# Mutating a nanobody against a Chitinophagaceae L,D-transpeptidase catalytic domain

Target domain: MKKLFFVPFICFITLTSFAPEHMPNGDEKKFPSLLPSVSDESPLVSKWVDSAYSQLKLDSLGLQKNVFFYACKGYQFMLSKNALHKPQLLTICDYSQPSNSKRLYVIDLKEGKVLYNTYVSHGKNSGAIYATSFSNKPESHKSSLGFMITGETYNGKNGYSLHFDGIEPGINDKVRSRDIVMHGSNYVNAQRADEGTSMGRSYGCPAISYNEHKIIIDAIKGGSCFFIYANDKWYASSSRVLNARFDWQLSASLDVTAVNN

Starting nanobody: QVQLQESGGGLVQAGGSLRLSCTTSGFTVEYAIMSWFRQAPGEEREFVGAIVGIFGVTDYADSVKGRFTISRDNAKNTFYLQMNSLKTEDTAVYYCARLVITDSGKLKAVWGQGTQVTVSS

The predicted pose of the binder on its target:
Amino acid sequence: MKKLFFVPFICFITLTSFAPEHMPNGDEKKFPSLLPSVSDESPLVSKWVDSAYSQLKLDSLGLQKNVFFYACKGYQFMLSKNALHKPQLLTICDYSQPSNSKRLYVIDLKEGKVLYNTYVSHGKNSGAIYATSFSNKPESHKSSLGFMITGETYNGKNGYSLHFDGIEPGINDKVRSRDIVMHGSNYVNAQRADEGTSMGRSYGCPAISYNEHKIIIDAIKGGSCFFIYANDKWYASSSRVLNARFDWQLSASLDVTAVNN
Amino acid sequence: QVQLQESGGGLVQAGGSLRLSCTTSGFTVEYAIMSWFRQAPGEEREFVGAIVGIFGVTDYADSVKGRFTISRDNAKNTFYLQMNSLKTEDTAVYYCARLVITDSGKLKAVWGQGTQVTVSS
């Protein structure tokens, strides 16, 4: 497929693109045995996830418990790498939900509350009402999946925008070079949601309403965990982070980094 | 820099109590998975207990359940092990650890220096 694009002279369109690896459609209805569920973990982990999920009232906001569990795993992974400058924040962009639902969650883990729950777009080639196809490949116009760290902001052709850095090689490590950013859009709003209209119109960027974009970007910028999830079979099998298990009794490894002791 | 420093070890009589502290820097205890391990001479390190996340969920090895209690003081970035009803079998070097997930999906520990606990009969 030839590309083209857009003279950059324009506009508010970010570009695109992805790694060479493909990302096939997942089974939207069934997300089975490929990922550990919270019930497969030790009692310590399942107690922790259940307590946090209940305290945050995430079921009433439409987030599935296993999606929250996956987010918590990646959060702990990023925390362990000292990657988070804002360790109190966890943002979940849940593309397993339709684009006309409030599928973006900004969570303050220290205060134990959801700060924002709102609409978010996906890439136009990822699907219409549902995002069902994803890529790390440049110029695909598809959304990327996985764990990212929020970076700096800038003002550009899309207005006030937030950079991301992907932390899962081969899955989302090209989001910065693809210029996949969070920005505002007039295309994302509650009226379109109420009309059942698709919000899969970006070139891969998670865009949010101009009414909210500045306050949300300001909250999460500068080194917080940002997780983009979908029911995608390839991502489920490929993510080392999602497939990790918290089995602390297997931690007798002497792969000790006593470097800072 | 991540640092963990244990203190509070020493000699104690069987049936007695001791409180270990782990002072940490370079990360926030409140968000982390923290654990105590122990090692008797000539043996491998043995899991004692852990505390996970902002809600403070704990778990313990069967050999210490009911006698040992893990807690933390998030304001001081400090992690504790309260040891009661001590037995001579509890004699070991006790290590504070932060548990991390590696890229390969395995759990590993970042260790402190250890503190000696000796329980005399």

The target site combines helix residues, including L44, W48 and F77, with loop residues such as P87, K110, F246 and W248. Numbering is sequential along each chain and follows no antibody scheme.

All structures and binding effects here come from computation, not measurement. Each round mutates the parent, meaning the best design so far, and only an improvement replaces it.

## Round 1: G to L at position 105

For binding to the target, G to L at position 105 is predicted to be highly beneficial. This CDR3 glycine only grazes target A244 and R245, whereas leucine rests against target F77, R240 and V241, probably filling a vacant hydrophobic patch. Binder F47 and D59 also gain contact with target Q249. The variant becomes the parent.

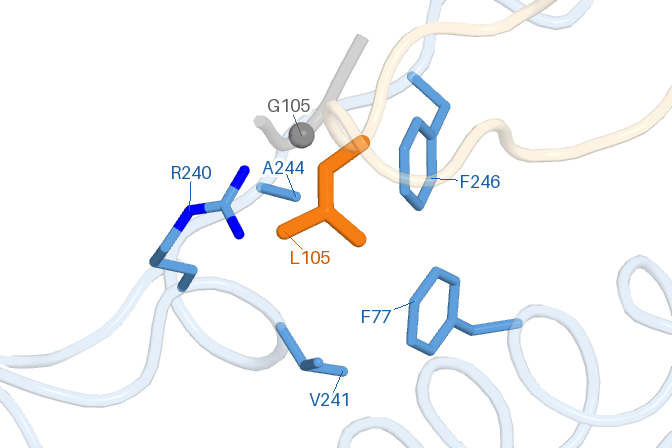
G (gray) to L (orange) at position 105, with target F77, R240, V241, A244 and F246 in blue. Each close-up shows one of several predicted models, with close polar atoms joined by dashes; some don't hold up in repeat predictions, and the text doesn't count them.

## Round 2: I to P at position 54

With I to P at position 54, the nanobody is expected to bind more tightly than its parent. In CDR2, isoleucine meets target L109 and K110. Proline keeps the L109 contact, which neighboring binder F55 now shares, and its rigid ring may steady the loop. P54 is carried forward.

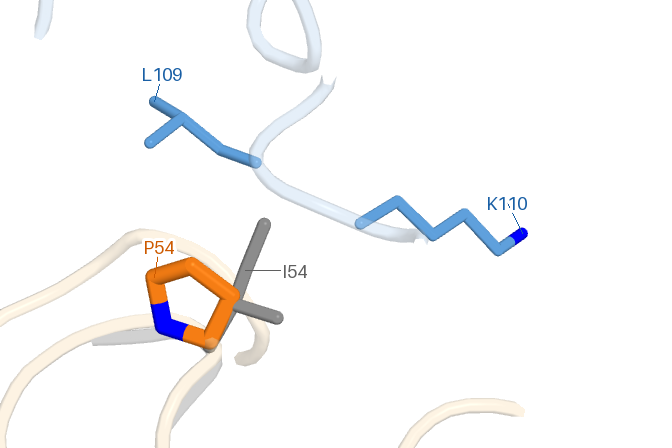
I to P at position 54, beside target L109 and K110.

## Round 3: Y to Q at position 31

Modelling places Y to Q at position 31 far below the parent. The CDR1 tyrosine lies against target L79, P87 and Q88 and makes a backbone hydrogen bond to target Q76. The variant cannot be placed reliably, so loss of the broad aromatic surface is only an inferred cause.

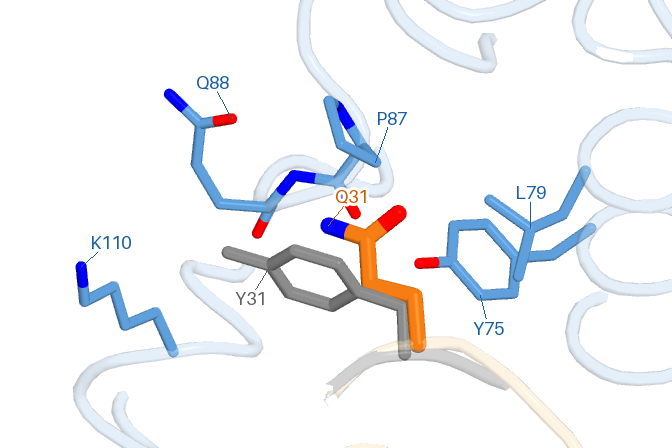
Y to Q at position 31, overlaid on the parent's pose near target L79, P87 and Q88.

## Round 4: T to D at position 58

T to D at position 58 leaves predicted binding about the same. Threonine's backbone hydrogen bond to target K47 gives way to glancing contact with target L44 and K47. A new backbone hydrogen bond from binder F55 to target Q55 may compensate.

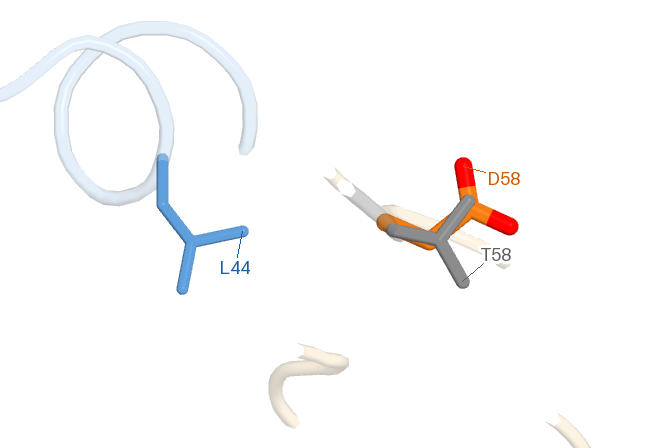
T to D at position 58, beside target L44.

## Round 5: I to V at position 33, V to I at position 100

Together, I to V at position 33 and V to I at position 100 are computed to be inconsequential. Residue 33 keeps target W248 but loses Q76, while residue 100, although larger, now only skims target S80. The pair is not kept.

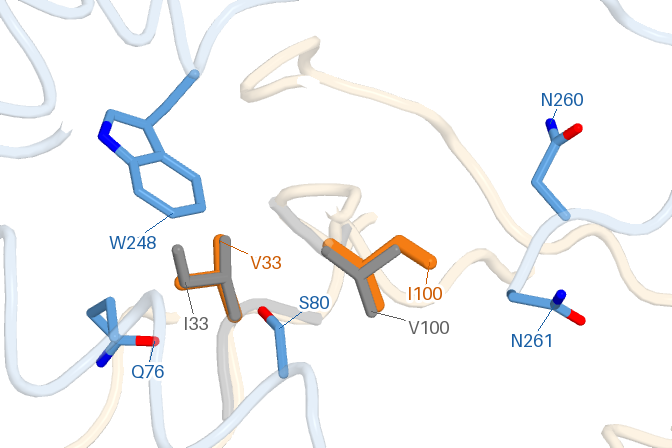
I to V at position 33 and V to I at position 100, with target Q76, S80 and W248.

## Round 6: K to H at position 108

With K to H at position 108, expected affinity is on par with the parent's. Lysine brushes target D255 and T257, and histidine brushes target L254, suggesting a peripheral position.

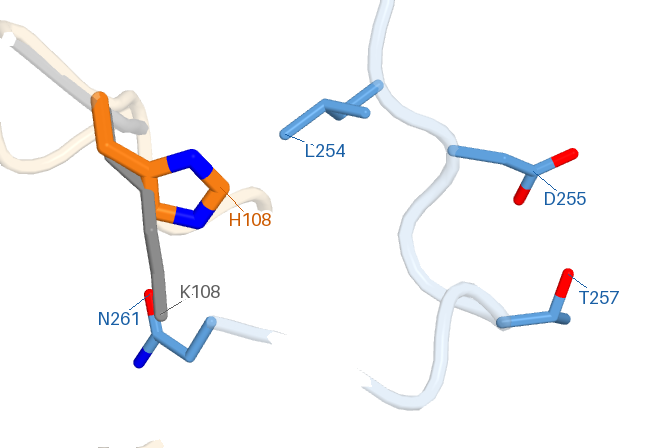
K to H at position 108, near target L254, D255 and T257.

## Round 7: F to Y at position 55, V to E at position 100

The prediction puts F to Y at position 55, combined with V to E at position 100, below the parent. Tyrosine retains target A52, Q55 and G112 but trades L56 and L109 for W48. Glutamate hardly reaches target S80, where valine rested. Added polarity at either position could be responsible.

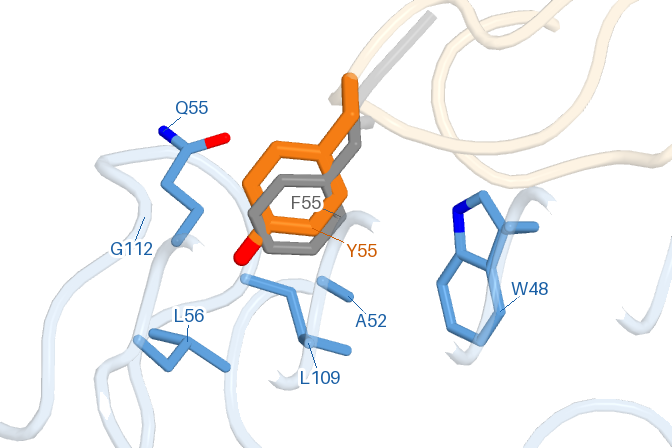
F to Y at position 55, among target W48, A52, Q55, L56, L109 and G112.

## Round 8: I to V at position 101

I to V at position 101 hardly moves modelled binding. Valine preserves the packing against target Q76, F77 and F246 and the backbone hydrogen bond to target S80, so isoleucine's extra carbon seems dispensable. The parent keeps I101.

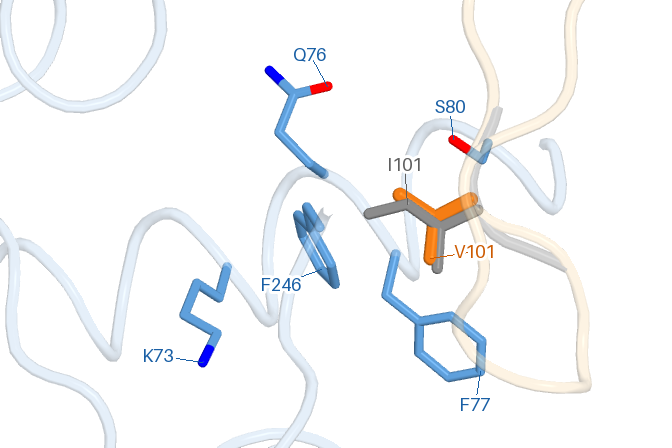
I to V at position 101, with target Q76, F77, S80 and F246.

## Round 9: E to G at position 30, L to T at position 107

E to G at position 30 with L to T at position 107 is predicted to be very harmful. In the parent, E30 touches target K110, and L107 covers target F246, D247 and W248. No trustworthy pose emerges for the variant. Removing an acid beside lysine or putting a polar group against aromatic rings could each contribute.

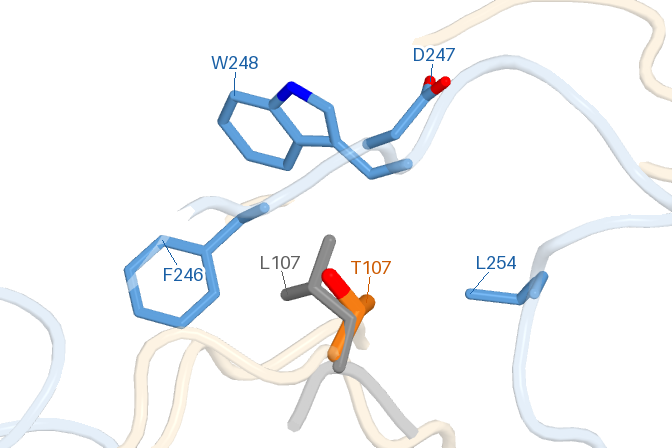
L to T at position 107, overlaid on the parent's pose near target F246, D247 and W248.

## Round 10: V to P at position 57

V to P at position 57 is expected to bind about as well as the parent. Both residues sit against target K47 and W48. Proline adds target S51 while binder W111 loses target V256, with no evident net gain.

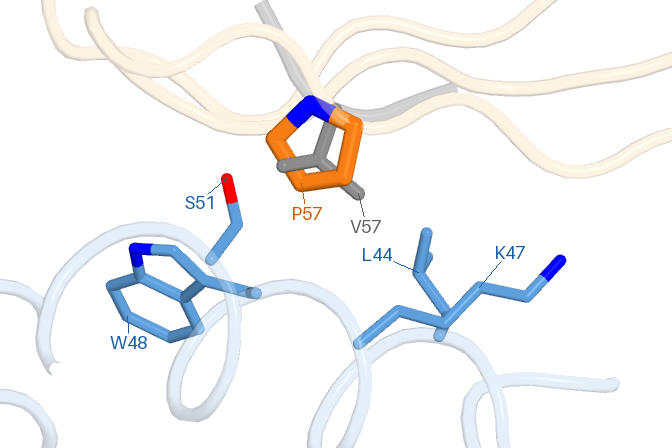
V to P at position 57, beside target K47, W48 and S51.

## Round 11: D to R at position 103

Computation ranks D to R at position 103 far below the parent. Aspartate forms a salt bridge with target K81. Arginine plausibly turns that attraction into repulsion, although the variant's placement is too uncertain to show this.

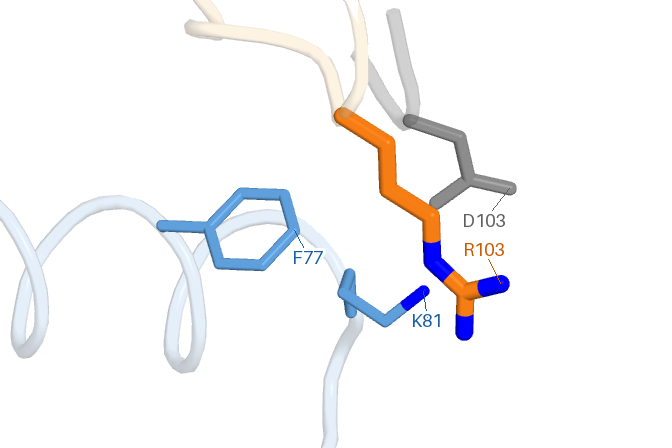
D to R at position 103, overlaid on the parent's pose near target F77 and K81.

## Round 12: I to P at position 101, L to Y at position 105

I to P at position 101 plus L to Y at position 105 impairs predicted binding. Proline still meets target Q76, F77 and F246 but loses the backbone hydrogen bond to S80, consistent with its lack of an amide hydrogen. Tyrosine gives up leucine's patch and finds no stable partner. The nanobody also shifts, breaking the bridge from binder D103 to target K81. Neither mutation can be blamed alone.

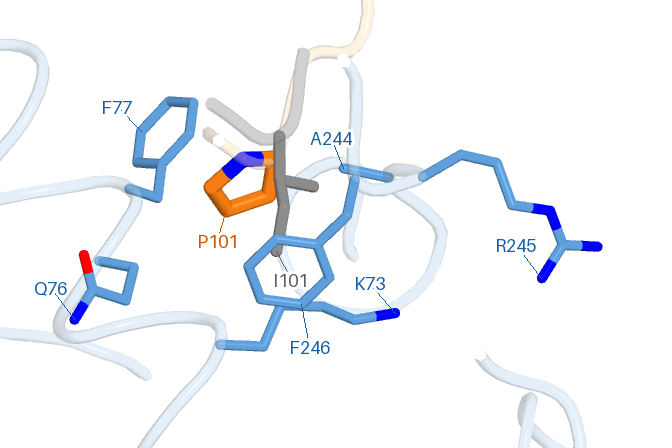
I to P at position 101, with the parent overlaid on the new pose near target K73, Q76, F77 and F246.

## Round 13: V to L at position 52

For modelled binding, V to L at position 52 is of little consequence. Both side chains nestle against target L44 and W48. Leucine adds a backbone hydrogen bond to W48, and the contacts do not explain why this brings no gain.

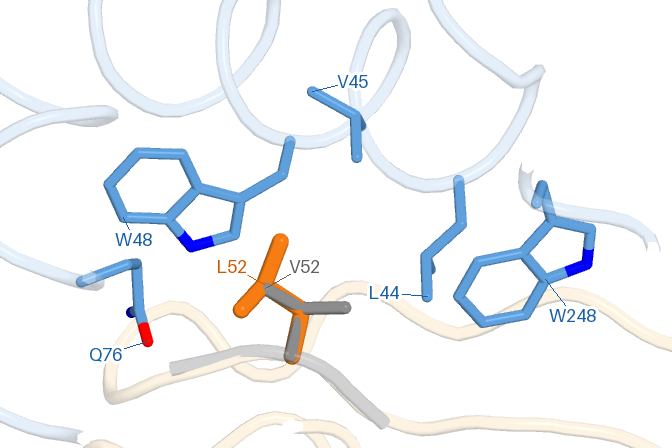
V to L at position 52, beside target L44 and W48.

## Round 14: L to Y at position 99

With L to Y at position 99, predicted affinity stays close to the parent's. Tyrosine keeps the contact with target W248, hydrogen bonds to its backbone and reaches target L250. However, binder R98 and V100 lose their respective contacts with target L79 and S80, possibly cancelling the benefit.

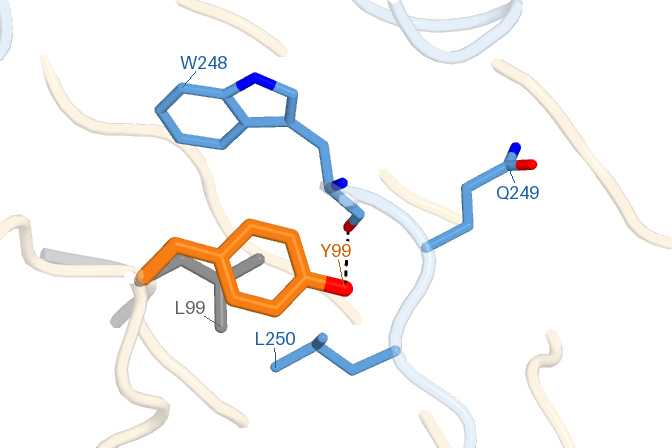
L to Y at position 99, with target W248, Q249 and L250.

## Round 15: I to V at position 33, L to V at position 107

Modelling places I to V at position 33, paired with L to V at position 107, above the parent. V33 again keeps target W248 and loses Q76. V107 retains target F246, D247 and W248 and adds L250. In the binder's framework, F37 gains target Q249, and W111 moves from target V256 to L250.

Smaller side chains may let this target loop settle closer. Neither mutation is tested alone, and V33 brings no gain with its round 5 partner, so the credit belongs to the pair. Both are kept.

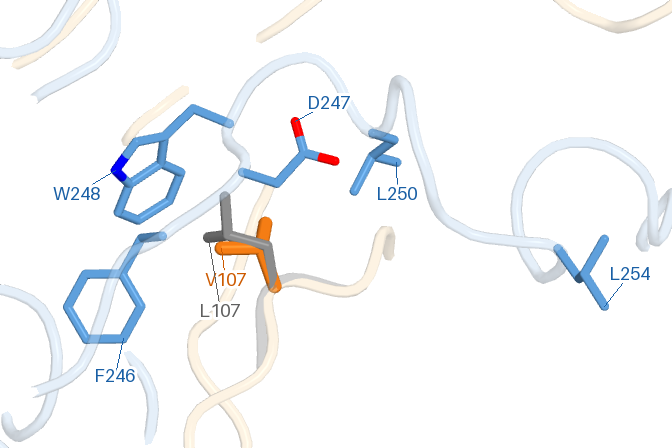
L to V at position 107, with target F246, D247, W248 and L250.

## The resulting design

The round 15 variant is the best overall. It carries V33, P54, L105 and V107 and is predicted to bind far better than the start.

Final nanobody: QVQLQESGGGLVQAGGSLRLSCTTSGFTVEYAVMSWFRQAPGEEREFVGAIVGPFGVTDYADSVKGRFTISRDNAKNTFYLQMNSLKTEDTAVYYCARLVITDSLKVKAVWGQGTQVTVSS

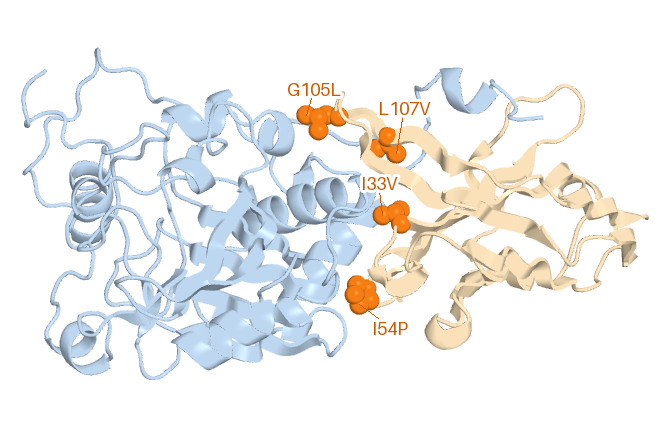
The final complex, with the target pale blue, the nanobody pale orange and side chains that differ from the start as orange spheres.

## What this target wants from a binder

The predictions favor aliphatic CDR3 side chains against the target's aromatic residues: leucine at 105 on target F77 and V241, and isoleucine or valine at 101 on target F77 and F246. They also favor paired valines at binder 33 and 107 beside target W248.

Around this core, they prefer tyrosine at binder 31 against target L79 and P87, aspartate at 103 opposite target K81, and proline at 54 by target L109, with binder F55 alongside. Binder positions 52, 57, 58, 99 and 108 tolerate the alternatives tried.

The predictions argue against glutamine at 31 and charge reversal at 103. They also disfavor three binder combinations, judged only as pairs: Y55 with E100, G30 with T107, and P101 with Y105.